# A minibinder against a putative metallopeptidase from Bacillus licheniformis

The surface covered by this binder consisted of an exposed β-strand edge, the largely hydrophobic helical face beside it, and a rim of polar and aromatic residues. It belonged to a putative metallopeptidase from Bacillus licheniformis, whose sequence here may represent a single domain.

Target sequence: MGFYIREGNSKWAGKAKKCTAFERHMTDYMLFVFINKEAWKTMNQEQRAALVDHELCHFTRAEWEEPDPNDSSKWVTMYGPTEDPDSWGIREHDVEEFSEIIERHGLWEKGIESFAAAVREADYQMNIDDVKRLQRVK

Starting binder, 65 residues: DFFDDDDNVLLVAINALAGPGDHESLIKAFLFPLNLFFDDDDDDFDDDEVYVANGYRIKVFYPPQ

Backbone model:
């Protein structure tokens, strides 16, 4: 087995960050997104939208549900105050795994199961027209 | 710190102003200033420019070079 060295830019295309106390003091902003200029310039508009969406998905805001004070059978979603740094967090991707591990072991971890379910749902939504094609092949 | 000397990086700063906001509209609000200011040969961009949309305050920082 040979080792392959990654060619070209080993840098990321984007990064999401929650500001430190110093960064908030200096900028009065809560969240940062860093964009690699060279990567951005090579992307079309759909790729740019996907990159931005991806980076924004890293951000979490504290949320919880409480009973509606006027109707105990209903729930309302509460959110952490926007100015409170503890309201904000960073989440990781659902999956980081080699495809051959999935081939050998299947959906062996919950993050991988969740990802596979999302792929199936996306494929279903896109392929209503292709249902006829799939039925013909089968 | 947030103005490091890496000329290949754009910094975008974000505050939520109120409420949960609309994710799709945030993506569009985010994309608009970046599509205008992606040219890395142009250093005359005013880094005081702030974009406010859909419950978010967004600012693009260009590092000096």
């Amino acid at each position: 087995m040979g080792f392959y060295i990654r060619e070209g830019n080993s840098k990321w295309a984007g990064k999401a960050k929650k500001c430190t106390a110093f960064e908030r003091h200096m900028t009065d902003y809560m969240l940062f997104v860093f964009i690699n200029k060279e990567a951005w310039k090579t992307m079309n508009q759909e790729q740019r939208a996907a990159l931005v969406d991806h980076e924004l998905c890293h951000f979490t805001r504290a949320e919880w549900e409480e009973p509606d004070p006027n109707d105990s059978s209903k729930w309302v979603t509460m959110y952490g105050p926007t100015e409170d740094p503890d309201s904000w967090g960073i989440r990781e991707h659902d999956v980081e795994e080699f495809s051959e591990i999935i081939e050998r072991h299947g959906l062996w971890e919950k993050g991988i199961e969740s990802f596979a379910a999302a792929v199936r749902e996306a494929d279903y939504q896109m392929n209503i027209d292709d249902v006829k094609r799939l039925q013909r092949v089968k | 710190d947030f103005f490091d000397d890496d000329d290949n990086v754009l910094l975008v700063a974000i505050n939520a102003l109120a409420g949960p906001g609309d994710h799709e509209s945030l993506i569009k609000a985010f994309l608009f200033p970046l599509n205008l200011f992606f040219d890395d040969d142009d250093d005359d961009f005013d880094d005081d420019e702030v974009y406010v949309a859909n419950g978010y305050r967004i600012k693009v920082f260009y590092p000096p070079q």

The binder's first strand paired with the target's strand from Met30 to Ile35. Its first helix lay across the target's Trp40, Arg48, Val52, Asp53 and Leu56, and its third strand reached the target's loop at Asp28 and Tyr29. All structures and changes in binding described here were computed, and none was measured in the laboratory.

## The paired strand and the helix face

When A13D, N15H and R57A were introduced into the binder, predicted binding weakened greatly. Ala13 had rested against the target's Tyr29 and Phe32, Asn15 had hydrogen-bonded to the backbone of Asp28 and Met30, and Arg57 had formed a salt bridge with Asp28. The variant could not be placed with confidence. A carboxylate against aromatic rings and the loss of polar anchors were both plausible causes.

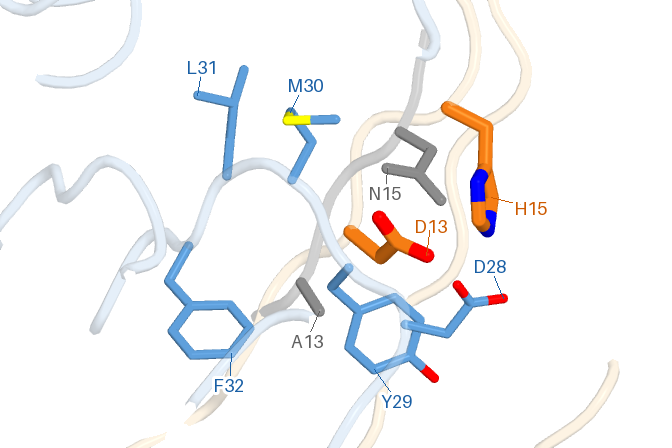
A13D and N15H near the target's Asp28, Tyr29, Met30 and Phe32, with old side chains in gray, new ones in orange and target residues in blue. These views use one predicted model apiece and draw its polar contacts as dashes; the text goes by what most predictions agree on, which may be fewer bonds.

The helix swap H23R improved predicted affinity. Histidine had hydrogen-bonded to the target's Asp53 and lain against Leu56. Arginine kept the Leu56 contact, formed a salt bridge with Asp53 and also bonded to its backbone. A long, positively charged side chain apparently suited this acidic spot, although the binder's Arg57 lost its bond to the Asp28 backbone. This became the best design so far, and H23R was carried forward.

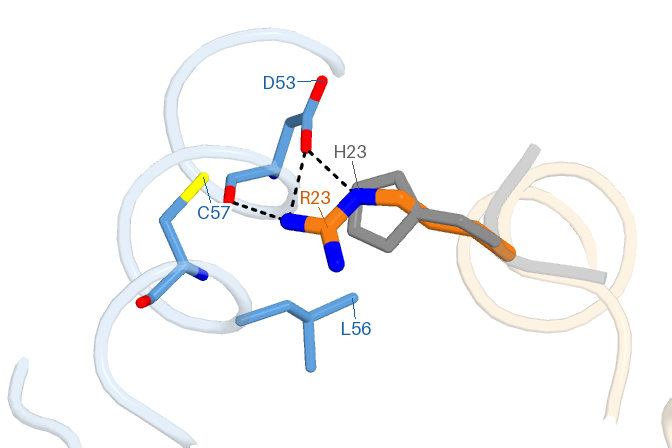
H23R beside the target's Asp53, Leu56 and Cys57.

Together, F3Y, L11F and F30H were expected to weaken the complex severely. Phe3 had made no lasting contact, but Leu11 had sat against the target's Phe32 and Phe34, and the binder's Phe30 had covered Val33, Ile35 and Val52. No reliable pose emerged. Polar histidine may have been a poor match for that aliphatic patch, or the ring at position 11 too bulky.

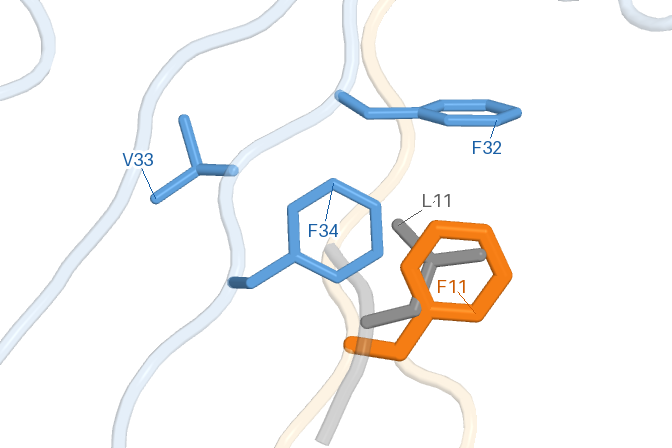
L11F beside the target's Phe32, Val33 and Phe34.

Compared with the best design so far, N15W, A16L and K59E produced much looser predicted binding. Asn15 and Lys59 had both touched the target's Tyr29, and Ala16 had nestled against Trp88. The variant's position was uncertain, but tryptophan was unlikely to reproduce asparagine's bonds to the target backbone. Leucine also needed more room, and glutamate put negative charge near the loop carrying Asp28.

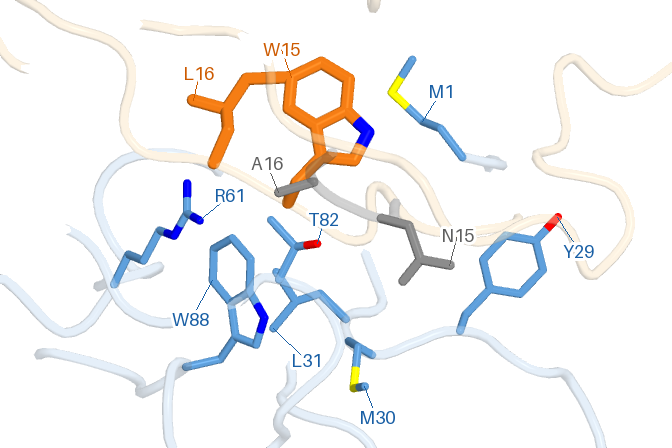
N15W and A16L among the target's Tyr29, Met30, Arg61, Thr82 and Trp88.

In the design carrying I14V, D39T and K59A, computed affinity fell far below that of the best design so far. Val14 preserved the strand pairing with the target's Leu31 and added a backbone bond to Met30, while Ala59 still touched Tyr29. Thr39, however, gave up aspartate's salt bridge with the target's Arg48. That loss probably contributed, though the two shortened side chains at 14 and 59 may also have mattered.

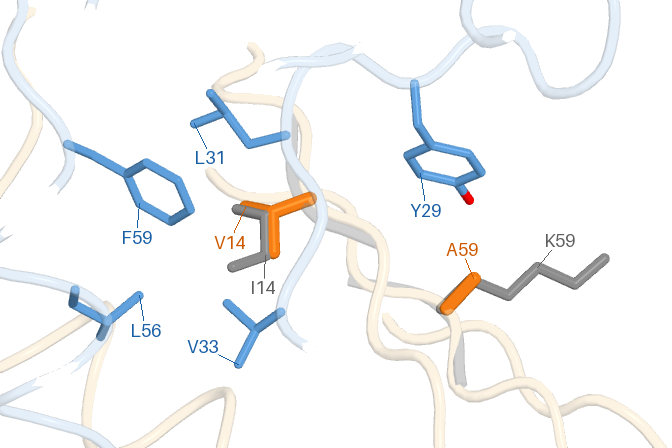
I14V and K59A with the target's Tyr29, Leu31, Val33, Leu56 and Phe59.

## The helix end and the entry loop

With L17S, L34W and F37Y, binding was predicted to be much poorer. Leu34 had lain against the target's Trp40, whereas Leu17 and Phe37 had only grazed the surface. None of the replacements held a stable contact. The binder's Asn35 also lost its hydrogen bonds to Gln45 and Arg48, and its Arg23 came close to the like-charged Arg91 of the target. The bulky tryptophan may have helped push this end of the helix away.

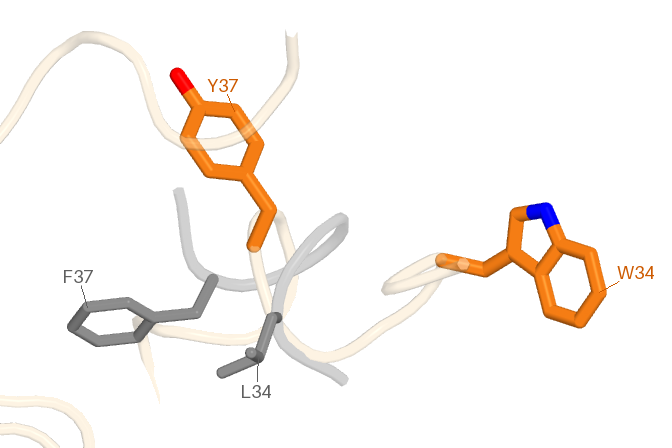
L34W and F37Y, with the old binder laid onto the new pose and no target residue near enough to be drawn.

When N8D alone was introduced into the loop leading to the first strand, modelled binding weakened. Both residues made a backbone hydrogen bond with the target's Lys37, but aspartate lost asparagine's contact with Glu38. Repulsion between the two carboxylates was one possible explanation.

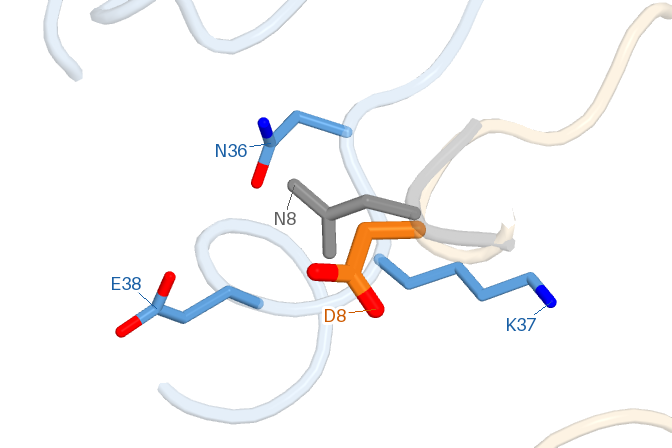
N8D beside the target's Asn36, Lys37 and Glu38.

The swap D39I, at the end of the helix, lowered predicted affinity. Isoleucine could not replace the salt bridge to the target's Arg48 and found no lasting partner. Farther along the helix, Arg23 lost its contacts with Leu56 and the Asp53 backbone. Taken with the earlier threonine variant, this suggested that negative charge at position 39 helped seat the helix.

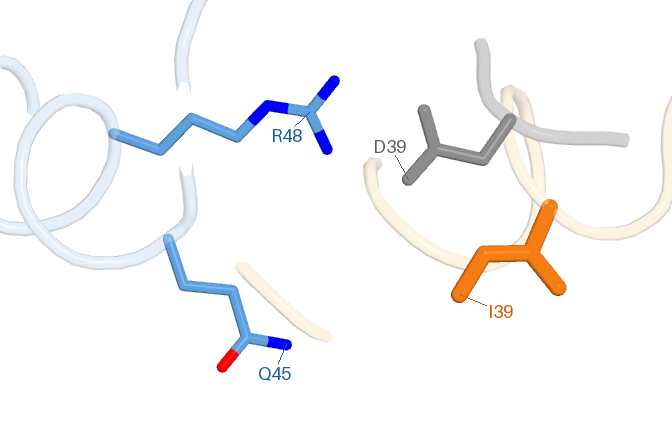
D39I near the target's Gln45 and Arg48.

The combination of N8L, A13I and I27M was expected to destabilize the complex greatly. Asn8 had touched the target's Glu38, Ala13 had fitted against Tyr29 and Phe32, and Ile27 had met Val52 and Asp53. No dependable pose was found for the variant. Crowding at position 13 would have fitted both this design and the earlier one with aspartate, but neither isolated that swap.

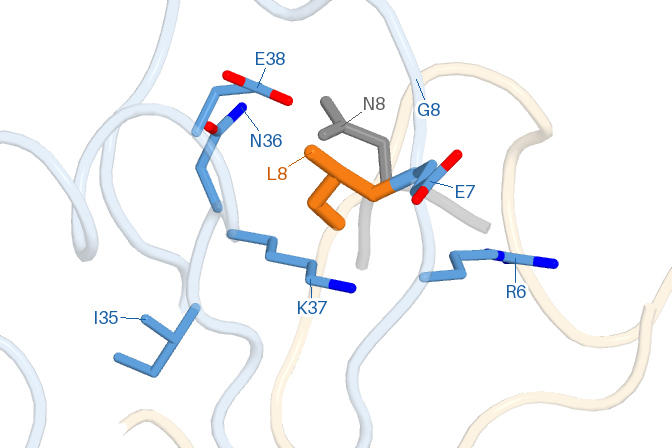
N8L near the target's Arg6, Asn36, Lys37 and Glu38.

## The strand center and the polar contacts

Set against the best design so far, V12I, R23H and N35R gave looser binding in the prediction. Ile12 kept the backbone pairing with the target's Val33. Returning to His23 reduced the Asp53 salt bridge to a hydrogen bond, undoing the earlier gain. Arg35 only brushed Gln45, where asparagine had bonded to both Gln45 and Arg48, and its positive charge was probably ill suited to a site beside Arg48.

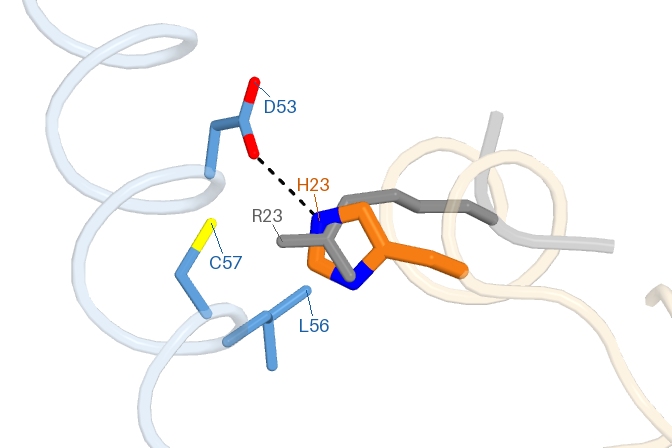
R23H beside the target's Asp53, Leu56 and Cys57.

For V12I on its own, computed affinity decreased. The backbone bond to the target's Val33 remained, and the larger side chain now touched Val33 and Ile35, while the binder's Phe30 lost contact with Ile35. Ile12 and Phe30 may have competed for space, but the same contact vanished in several unrelated designs, so the evidence was weak.

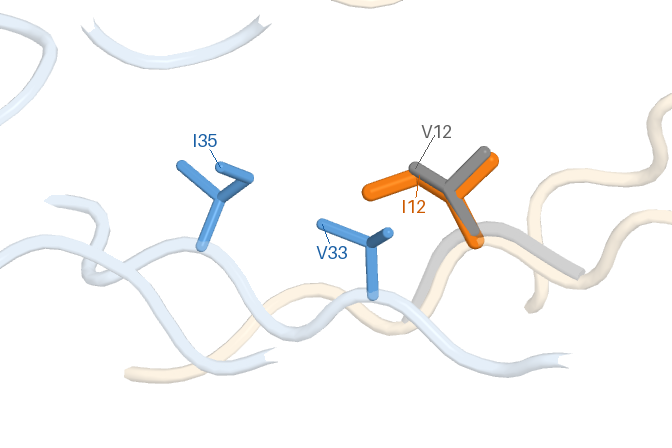
V12I beside the target's Val33 and Ile35.

With V12T at the same position, binding was expected to be far poorer. Threonine retained the strand pairing and even added a hydrogen bond to the backbone of the target's Val33. Because threonine is about the size of valine, the likely cost was burying a hydroxyl in nonpolar surroundings, which the extra bond did not repay.

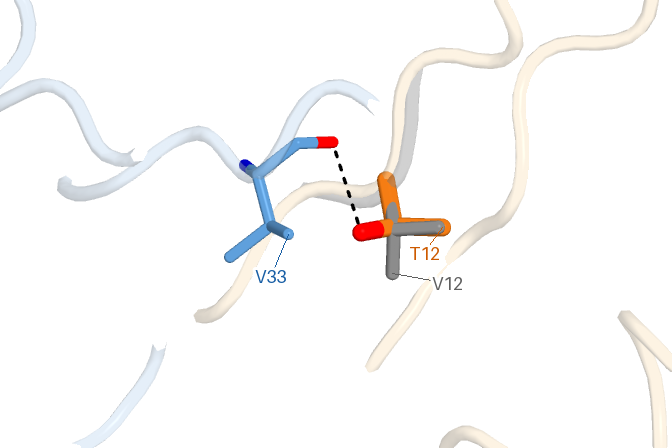
V12T beside the target's Val33.

When N35H was introduced into the helix, predicted binding declined. Asparagine's amide had hydrogen-bonded to the target's Gln45 and Arg48, whereas histidine made no stable contact. As with arginine earlier, a larger polar side chain seemed unable to match the geometry of the small amide.

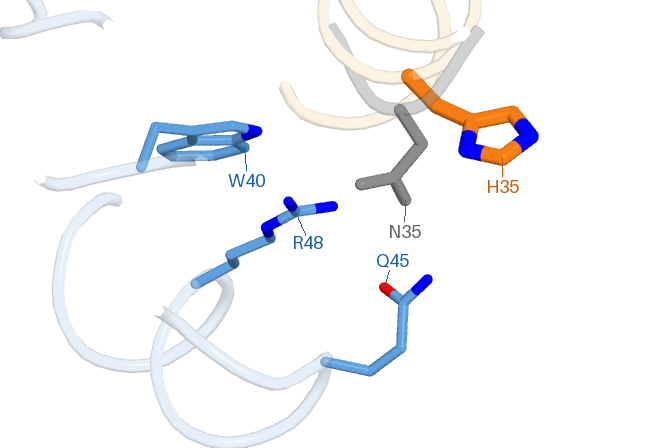
N35H near the target's Trp40, Gln45 and Arg48.

The loop swap N8G reduced modelled affinity. Glycine preserved the backbone bond to the target's Lys37 but had no side chain to lay against Glu38, and it may have made the loop more flexible. Since aspartate had also lost the Glu38 contact, charge repulsion alone could not account for the preference for asparagine.

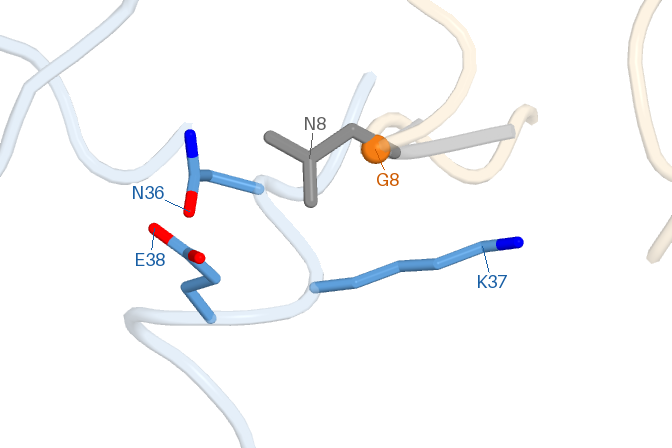
N8G beside the target's Asn36, Lys37 and Glu38.

## The nonpolar contacts of strand and helix

The swaps V9Y, A13W and K59Y were together expected to weaken the complex sharply. Val9 had fitted against the target's Trp12 and Phe34, Ala13 against Tyr29 and Phe32, and Lys59 against Tyr29. The variant had no trustworthy pose. The target already supplied aromatic rings at these sites, and there was probably too little room for more.

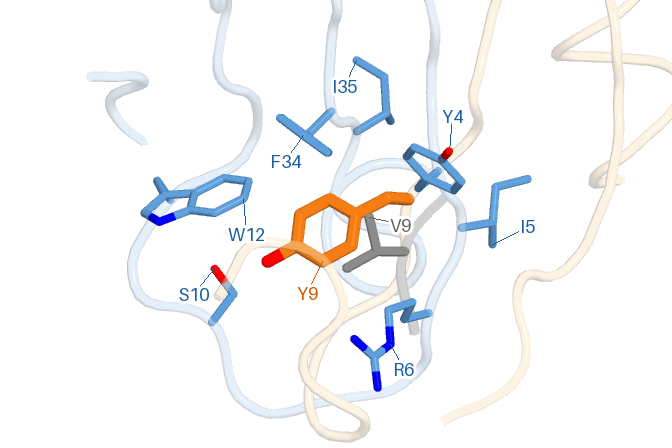
V9Y near the target's Tyr4, Arg6, Trp12 and Phe34.

Relative to the best design so far, P20V, L34G and K59M produced far looser computed binding. Pro20 had touched the target's Tyr79, Leu34 its Trp40 and Lys59 its Tyr29, and the new arrangement could not be established. Glycine removed a hydrophobic side chain and tends to destabilize helices, while the loss of proline may have loosened the preceding loop.

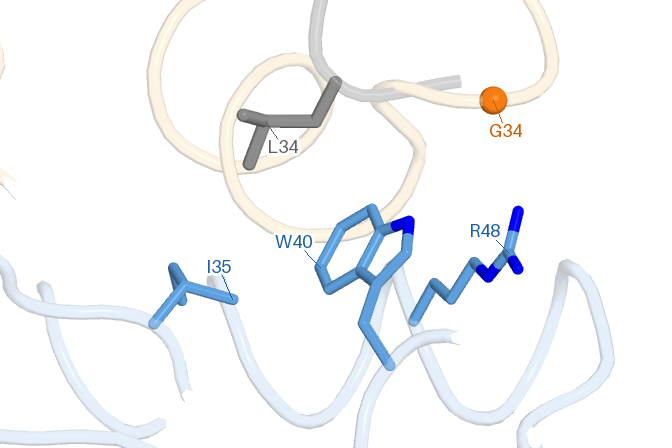
L34G near the target's Ile35, Trp40 and Arg48, with the variant laid onto the earlier design's pose.

In the design carrying D1Q, V12I and F30M, predicted affinity increased. Position 1 made no lasting contact before or after, and Ile12 kept the backbone bond to the target's Val33. The binder's Met30 touched Val33, Val52 and Leu56, where phenylalanine had touched Val33, Ile35 and Val52, and Leu34 now reached Ile35. Because V12I alone had been unfavorable, flexible methionine may have accommodated it better than a rigid ring, although no design separated the contributions. This became the best design so far, and all three swaps were carried forward.

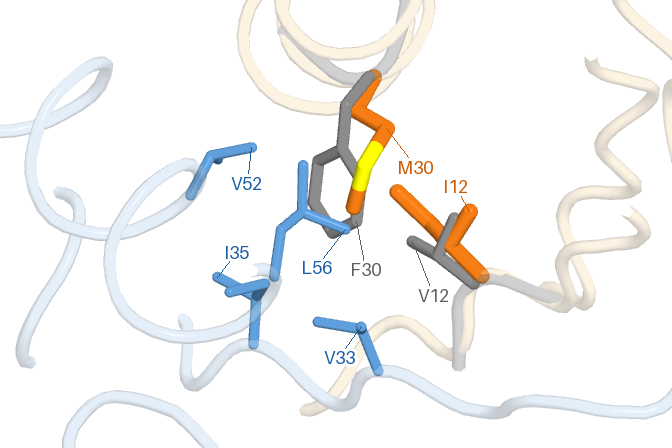
F30M and V12I with the target's Val33, Ile35, Val52 and Leu56.

With I14L added, binding was predicted to be poorer. Leucine kept the backbone bond to the target's Leu31, added one to Met30 and touched the Leu31 side chain. Elsewhere, the binder's Phe2 lost Thr27 and Phe32, and Leu17 lost its backbone bond to Arg61. The local contacts did not explain the decline, though a small shift of the strand might have.

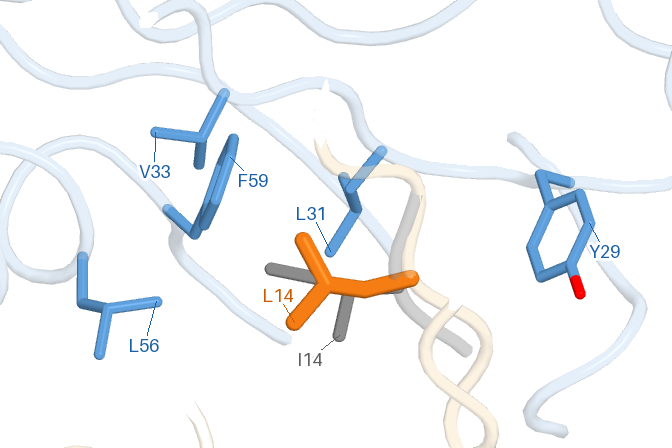
I14L among the target's Tyr29, Leu31, Val33, Leu56 and Phe59.

## The interface as a whole

The best design overall carried D1Q, V12I, H23R and F30M. It was predicted to bind far better than the starting binder, with a confidently modelled interface.

Final sequence: QFFDDDDNVLLIAINALAGPGDRESLIKAMLFPLNLFFDDDDDDFDDDEVYVANGYRIKVFYPPQ

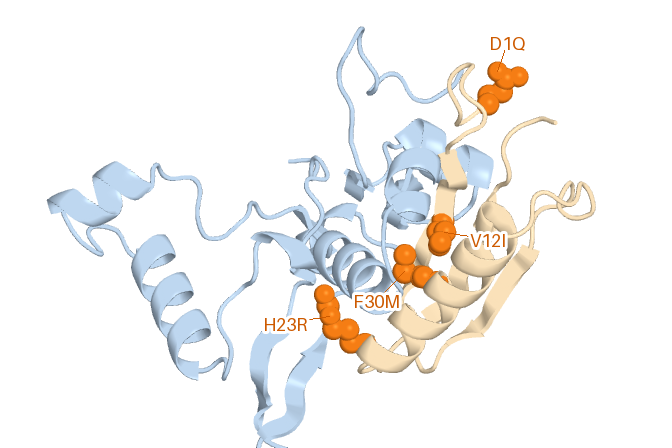
The final complex, with the target in pale blue, the binder in pale orange and side chains that differ from the start as orange spheres.

The predictions favored a binder strand paired with the target's edge from Leu31 to Ile35. Compact nonpolar residues at binder positions 9, 11, 13 and 16 met the target's aromatic rings, and Asn15 tied down the backbone at Asp28 and Met30. Designs that enlarged these residues fared badly, though always with other swaps present. Isoleucine was preferred at 14 and asparagine at 8. Position 12 called for a nonpolar, β-branched residue, with isoleucine favored only alongside F30M and D1Q.

On the helix, the predictions favored a hydrophobic face of Leu26, Ile27, Met30, Leu31 and Leu34, flanked by polar anchors. These were Arg23 against the target's Asp53, Asn35 against Gln45 and Arg48, and Asp39 against Arg48. They argued against removing either salt bridge, enlarging Asn35, placing polar groups at 12 or 30, and crowding the aromatic surface with bulky side chains.